Target, an LTD domain-containing protein from a marine sediment metagenome (possibly one domain of it): MASWLSENLNEREEISTGPTRLNGWSLTNTGTEARFVGFKNGDKTKPMIVVPAGEVESMSGLDEPFPDGLAIESLTGDGTLIANVFFEVREPLPDMTSLKGQPLTPSPEAE

Starting binder: SSKEVVALFKEIMAEAEELLAILQANGGNRENPEAQAKMEKIRAKIKKAAGGTPDENQGTLDMMLDYLKNQ

Folding the sequences together gives this model.
């Protein structure tokens, strides 16, 4: 399981470029206006969420497939949306990577 | 208020669904005058709820249309 954090979500951000499972999120709007948020499987918007001013919207216990990658997008608002996203990268079928003894379980911050 | 924002969001989504129907009836022509007028009204409601520039609000509307189209 991996996590992705933006302290100021105000554009489209790529979370994972390979097949991914979305497990949950926490969206905190510290601003004075509502924020609209969409999760994207490639170019296709899946859930849309509204986060009222001063509110937290969260979801957990998900296992939603994003086979073409996982992105998050919020285009409106004054840079006051904190996004924390929990996800799991589907490991590609092993070729050379498992032979190196370091499995590829990539996250945006993989080592 | 949270109730007002949620109600406005539901209204915006309902209007985006109507817009999608207009676009589909006209071959996806975004330059259709009825579609353009509807887009302008929806963008104004998005701005009322969330602020944003006209370009940002159009982008939000495009996400809503994409969501509705892929349901």

The three-helix binder lies across target strands carrying Phe36 and Val50, and across neighboring loops carrying Thr45, Met48 and Leu75. Every structure and binding effect described here is computed, and none is measured. Each step changes the parent sequence, the best binder so far, and a variant replaces that parent only if it improves on it.

The first step is p.Val5Leu, in helix 1, where valine rests against target Ala34 and Pro52. The variant is predicted to bind more weakly. It has no reliable docked position, perhaps because leucine reaches too far for this spot.

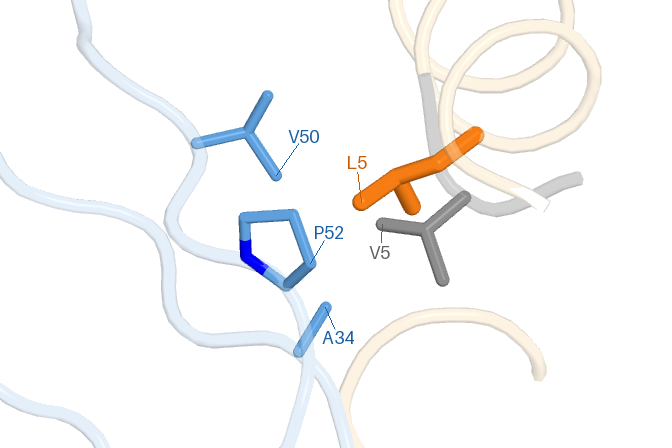
The p.Val5Leu change near target Ala34, Val50 and Pro52, with the old side chain gray, the new one orange and target residues blue. The close-ups each come from a single predicted structure, whose polar contacts are dashed; the text follows the consensus of the predictions, so the two can differ.

Next comes p.Gly59Ile + p.Asp66Leu, in helix 3. The glycine grazes target Leu75, while the aspartate meets target Lys44 and hydrogen-bonds to target Thr45. The pair is predicted to destabilize the complex greatly, and its placement becomes uncertain. Leucine cannot make the aspartate's side-chain hydrogen bonds, and isoleucine adds bulk, so either could be responsible.

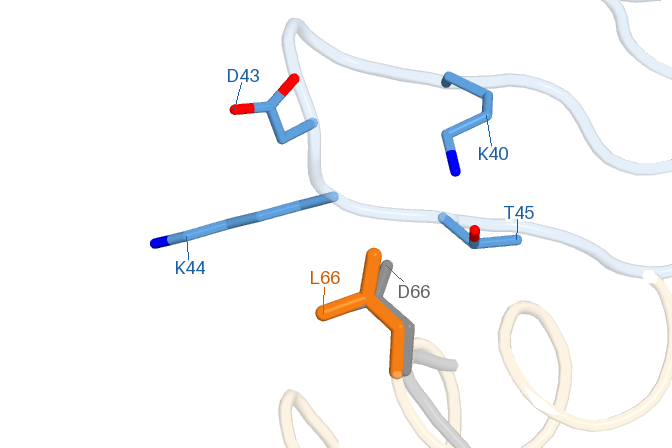
The p.Asp66Leu change, overlaid on the earlier pose near target Lys40, Lys44 and Thr45.

In p.Ala50Lys + p.Tyr67Glu, the helix 2 alanine sits on target Phe36 and the helix 3 tyrosine lies along the target loop from Thr45 to Met48. The result is far inferior by the score. No dependable binding mode emerges, plausibly because both positions trade close packing for a charge that prefers water.

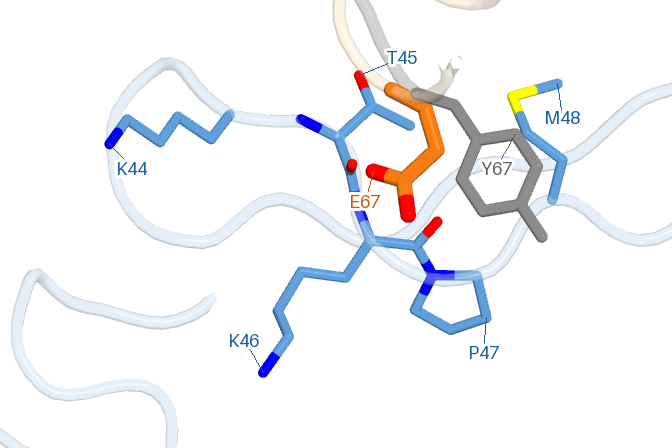
The p.Tyr67Glu change, overlaid on the earlier pose beside target Thr45, Lys46, Pro47 and Met48.

The same alanine changes in p.Ala50Lys + p.Gly51Phe, along with a loop glycine whose backbone hydrogen-bonds to target Glu33. This combination is expected to reduce affinity sharply and cannot be placed with confidence. Lysine may crowd the interface, or phenylalanine may strain a turn that relies on glycine's flexibility.

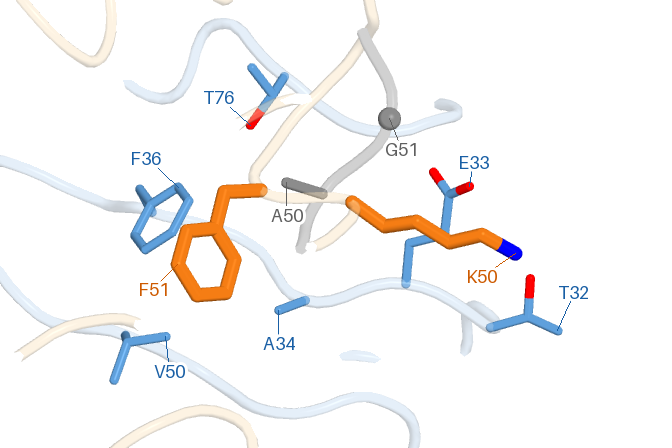
The p.Ala50Lys + p.Gly51Phe changes, overlaid on the earlier pose near target Glu33, Ala34 and Phe36.

With p.Val6Ile + p.Met63Tyr, one change falls on a helix 1 valine with no lasting target contact, and the other on a helix 3 methionine touching target Met48, Glu73 and Leu75. The variant is predicted to bind more tightly and becomes the parent sequence.

Tyr63 now contacts target Gly38, Lys40, Thr45, Lys46, Met48 and Glu73, and hydrogen-bonds to the backbone of target Phe39 and Lys46. Binder Tyr67 gains a backbone hydrogen bond to target Thr45, while binder Asn70 leaves target Lys44. Ile6 still has no steady contact. A ring that packs while its hydroxyl reaches backbone groups is the likelier source of the gain, although the two changes are not separated.

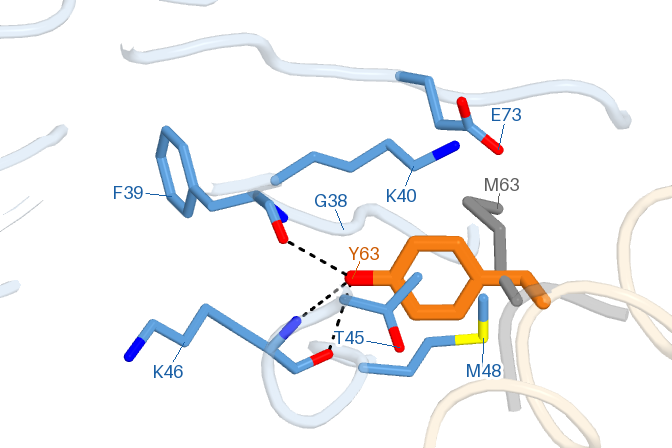
The p.Met63Tyr change among target Gly38, Phe39, Lys40, Lys46 and Met48.

Helix 3 then receives p.Thr60Ala + p.Met64Gln. In this parent the threonine touches target Phe36 and Met48, and the methionine touches target Met48. Together the changes are predicted to stabilize the complex substantially, and both are carried forward.

Ala60 lies against target Leu75 and Thr76, while Gln64 only brushes target Met48. Binder Val5 and Ile12 gain contacts with target Pro52 and Phe36, respectively, and binder Asn57 hydrogen-bonds to target Thr76. Binder Ala49 loses its backbone bond to target Ala34, and binder Glu56 leaves target Leu75. A smaller residue at 60 may let the helices settle differently, but the credit belongs to the pair.

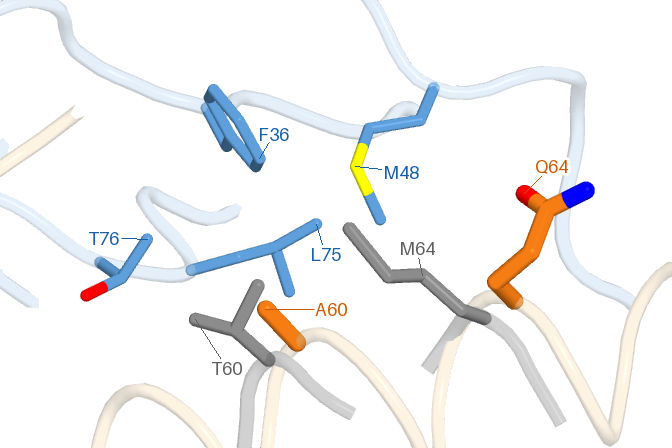
The p.Thr60Ala + p.Met64Gln changes near target Phe36, Met48, Leu75 and Thr76.

The p.Glu56Leu change replaces a helix 3 glutamate that rests on target Thr76, near the like charge of target Asp78. Predicted binding is much weaker. The binder shifts, and leucine only skims target Leu75. Binder Ile12 and Ala49 lose target Phe36, and binder Asn57 loses its hydrogen bond. The glutamate's role in positioning the helix apparently outweighs any repulsion.

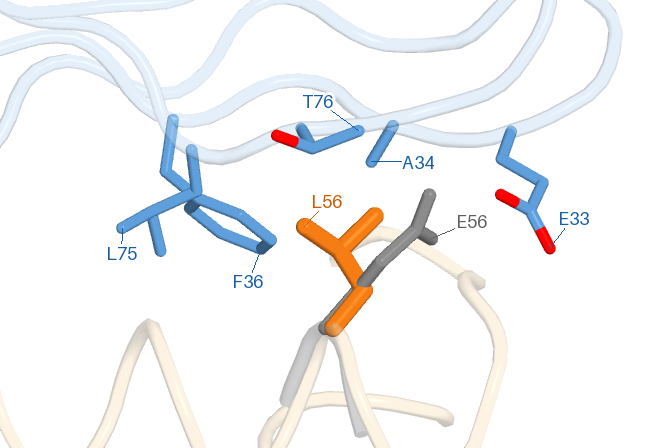
The p.Glu56Leu change near target Leu75 and Thr76, with the old binder overlaid on the new pose.

In p.Tyr63Leu + p.Gln64Val, the tyrosine holds two hydrogen bonds to the target backbone, and the glutamine has only its glancing contact with target Met48. By the score, this variant is markedly inferior. Its docking is unresolved, probably because leucine offers neither ring nor hydroxyl, though valine's poor fit to helices may contribute.

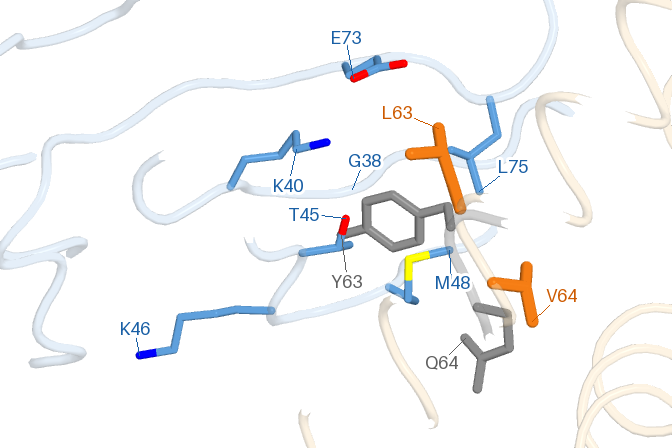
The p.Tyr63Leu + p.Gln64Val changes near target Gly38, Lys46, Met48 and Leu75.

The step p.Ile6Val + p.Tyr63Met restores two starting residues, replacing an isoleucine that grazes target Pro52 and the same hydrogen-bonded tyrosine. A large drop in affinity is expected, and no convincing complex forms in the model. Since the starting binder docks with Val6 and Met63, the arrangement with Ala60 and Gln64 seems to depend on the newer pair, most likely its tyrosine.

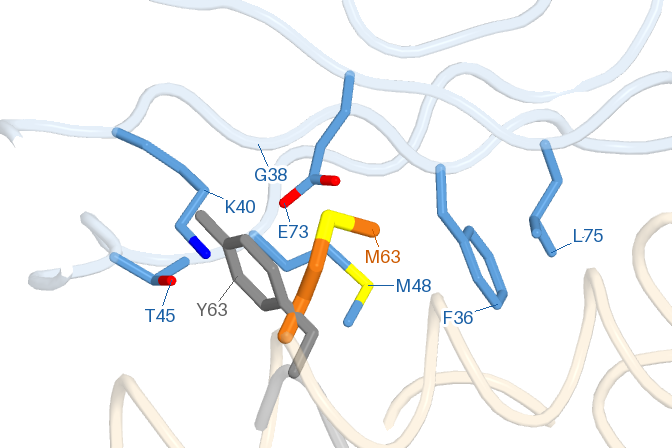
The p.Tyr63Met change near target Gly38, Lys40, Thr45 and Met48.

For p.Ser2Ala + p.Ala50Val, the helix 1 serine touches target Pro52 and hydrogen-bonds to target Glu55. The alanine now lightly touches target Glu33, Ala34, Phe36 and Thr76 through Asp78. The variant is predicted to bind far more weakly.

Ala2 keeps the proline contact but lacks the hydrogen bond. The new valine presses on target Ala34, Phe36 and Thr76, while binder Ala49 loses target Phe36 and binder Asn57 loses target Thr76. The missing hydroxyl, the added bulk or both could account for the decline.

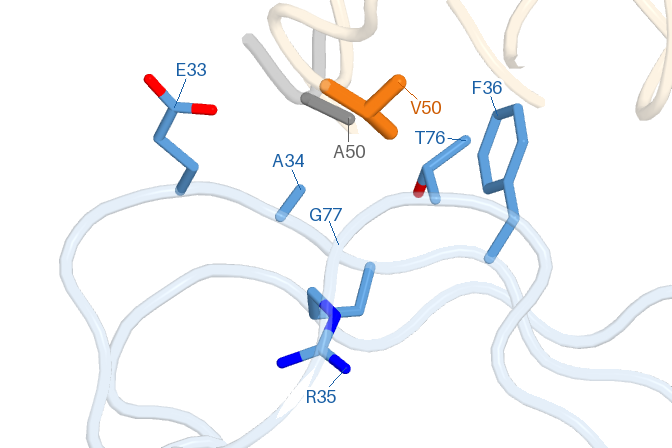
The p.Ala50Val change near target Ala34, Phe36 and Thr76.

Both helix 3 tyrosines change in p.Tyr63Lys + p.Tyr67Phe. Tyr63 bonds to the backbone of target Phe39 and Lys46, while Tyr67 covers target Thr45 through Pro47 and makes a backbone hydrogen bond with the threonine. Strong destabilization of the complex is predicted, with no trustworthy pose. Phenylalanine keeps the ring, so suspicion falls mainly on lysine, which also brings positive charge near target Lys40 and Lys46.

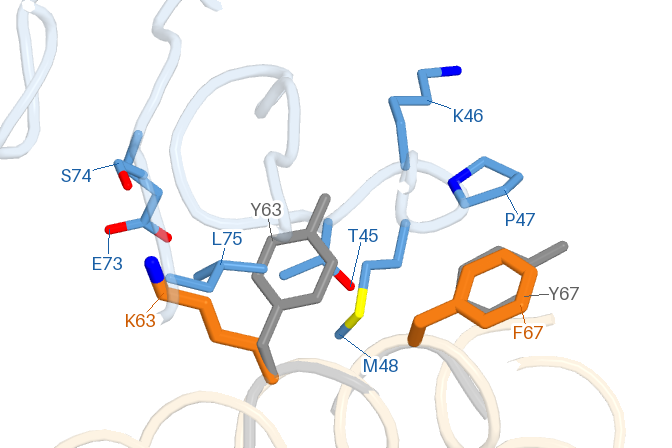
The p.Tyr63Lys + p.Tyr67Phe changes, overlaid on the earlier pose near target Thr45, Lys46, Pro47 and Met48.

A single change, p.Ala50Leu, alters the alanine lying between target Phe36 and the target's Thr76 loop. It is expected to reduce affinity severely. The model cannot settle on a placement, suggesting that the alanine's many light contacts mark a narrow space with little room to fill.

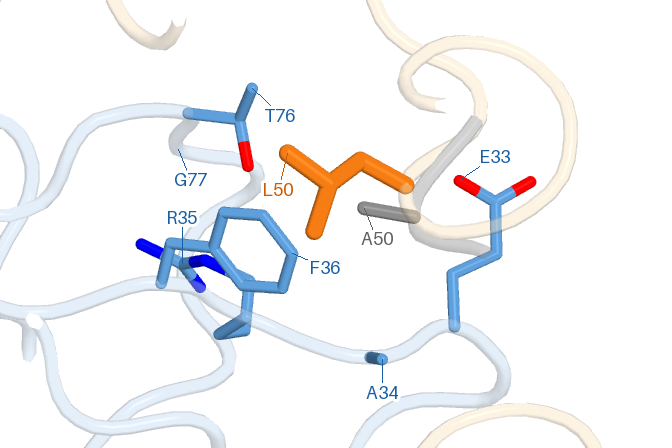
The p.Ala50Leu change near target Ala34, Phe36, Thr76 and Gly77.

With p.Ala50Met, that lightly touching alanine becomes a longer, flexible residue. This variant is far inferior by the score. Methionine does dock, against target Phe36 and Leu75 with a backbone hydrogen bond to target Arg35, and binder Ala49 regains its bond to target Ala34. However, binder Val5 loses target Pro52 and binder Asn57 loses target Thr76. Making room here seems to cost contacts elsewhere.

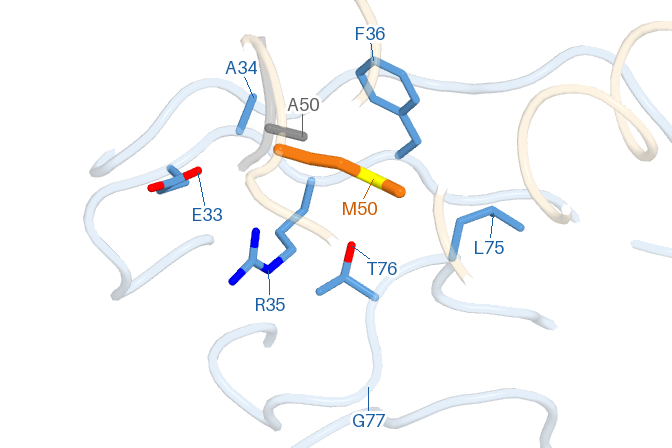
The p.Ala50Met change near target Arg35, Phe36 and Leu75.

The pair p.Ala50Arg + p.Tyr67Gln replaces that alanine and the tyrosine covering target Thr45 through Pro47. The complex is predicted to be greatly destabilized, and its geometry is uncertain. Arginine is probably too large despite the acidic target residues nearby, and glutamine lacks the ring's broad surface.

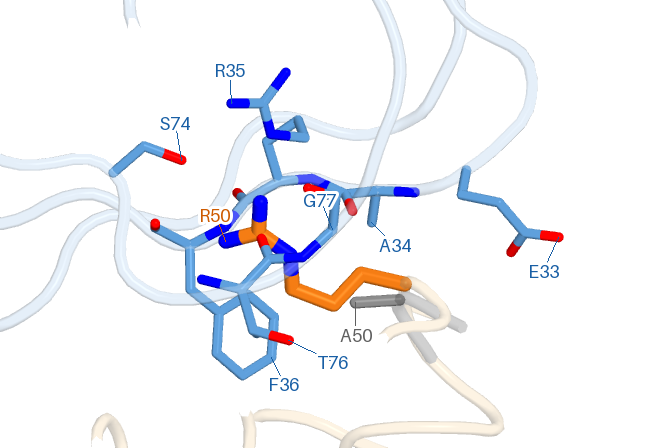
The p.Ala50Arg change, overlaid on the earlier pose near target Glu33, Phe36 and Thr76.

In p.Phe9Leu + p.Ile46Met, the helix 1 phenylalanine spans target Phe36, Met48 and Val50, and the helix 2 isoleucine meets target Phe36 and Thr76. Much weaker binding is predicted, without a credible docked arrangement. Both replacements are hydrophobic, so shape probably matters at one or both positions.

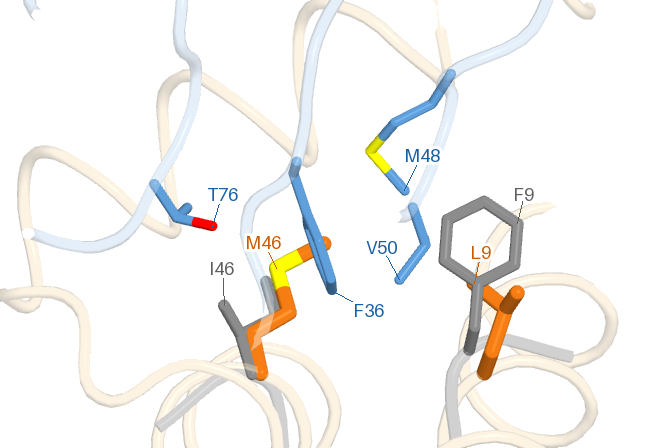
The p.Phe9Leu + p.Ile46Met changes near target Phe36, Met48, Val50 and Thr76.

The p.Glu15Asp change shortens a helix 1 side chain that has no steady contact with the target. It is expected to enhance affinity and joins the parent sequence.

Asp15 also stays clear of the target. Elsewhere, binder Asp66 forms a salt bridge with target Lys40, binder Ala50 settles on target Ala34, and binder Tyr63 trades packing on target Lys46 for Phe39. The hydrogen bonds from binder Asn57 and Tyr67 disappear. The contacts do not explain how this distant change helps.

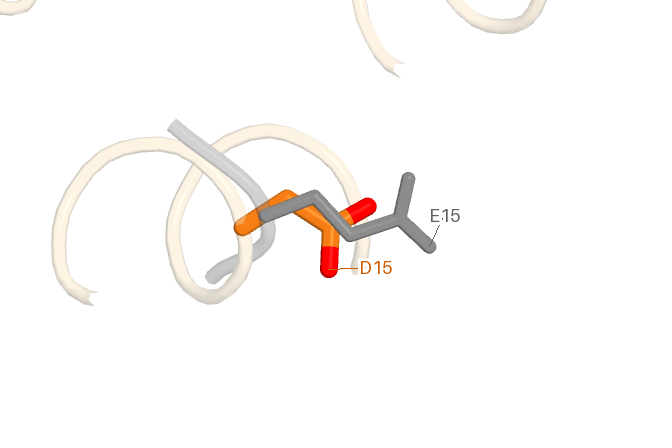
The p.Glu15Asp change, with no target residue close enough to be drawn.

Next, p.Phe9Ile + p.Ala50Asn alters the phenylalanine on target Phe36, Met48 and Val50, and the alanine now seated on target Ala34, Phe36 and Thr76. The variant is predicted to bind much more weakly and has no well-defined pose. Isoleucine may cover the hydrophobic patch poorly, while asparagine may crowd the alanine's space.

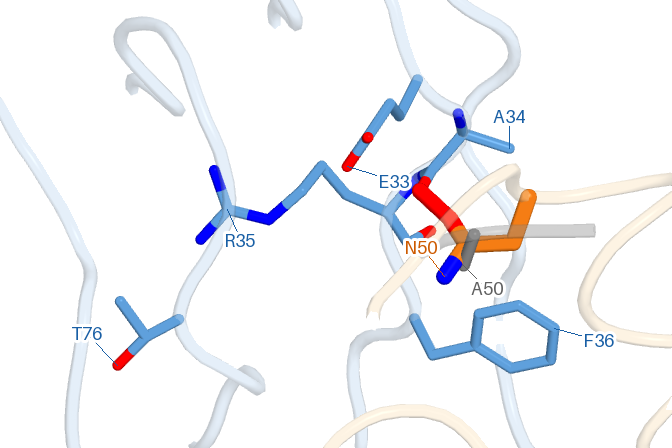
The p.Ala50Asn change near target Ala34, Phe36 and Thr76.

In p.Phe9Trp + p.Asn57Asp, the same phenylalanine changes along with a helix 3 asparagine that just reaches target Thr76. A steep loss of affinity is expected, and the docking is again unreliable. Tryptophan may be too wide for the patch, or aspartate may add unwelcome charge near the target loop carrying Asp78.

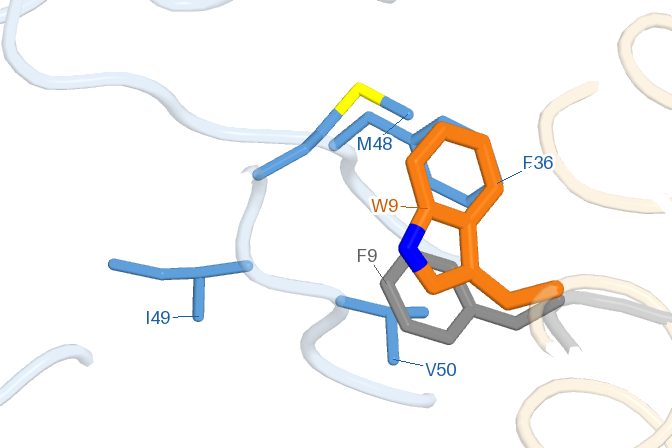
The p.Phe9Trp change, overlaid on the earlier pose near target Phe36, Met48 and Val50.

The best design overall carries p.Val6Ile + p.Glu15Asp + p.Thr60Ala + p.Met63Tyr + p.Met64Gln. It is far superior to the start by the score, and its interface is predicted with confidence.

Final binder: SSKEVIALFKEIMADAEELLAILQANGGNRENPEAQAKMEKIRAKIKKAAGGTPDENQGALDYQLDYLKNQ

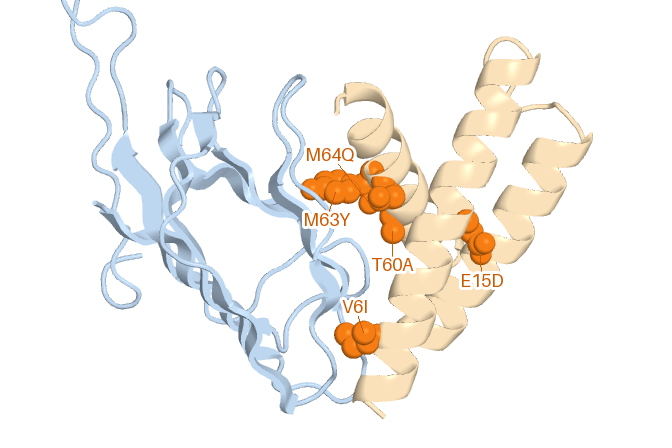
The final complex, with the target pale blue, the binder pale orange and side chains that differ from the start shown as orange spheres.

The predictions favor a closely fitted hydrophobic face around target Phe36, Met48 and Val50, supplied by binder Phe9, Ile12, Met13, Ile46, Ala49 and Ala50. Position 50 is best kept small, since every larger residue tried there accompanies a large loss. Phenylalanine is preferred at 9, though its alternatives appear only in paired changes.

On helix 3, the predictions favor tyrosine at 63, packing beside target Met48 and hydrogen-bonding to the backbone of target Phe39 and Lys46, together with the Ala60 and Gln64 pair. They also support a ring at 67 along target Thr45 through Pro47 and an acid at 66 facing target Lys40, although neither is tested alone.

At the edges, the favored binder keeps a compact Val5 on target Ala34 and Pro52, Ser2 bonded to target Glu55, and Glu56 bonded to the backbone of target Gly77. The changes to avoid, by these predictions, are added bulk at 5 or 50, loss of the aromatic rings, and hydrophobic replacements for the polar residues at the rim.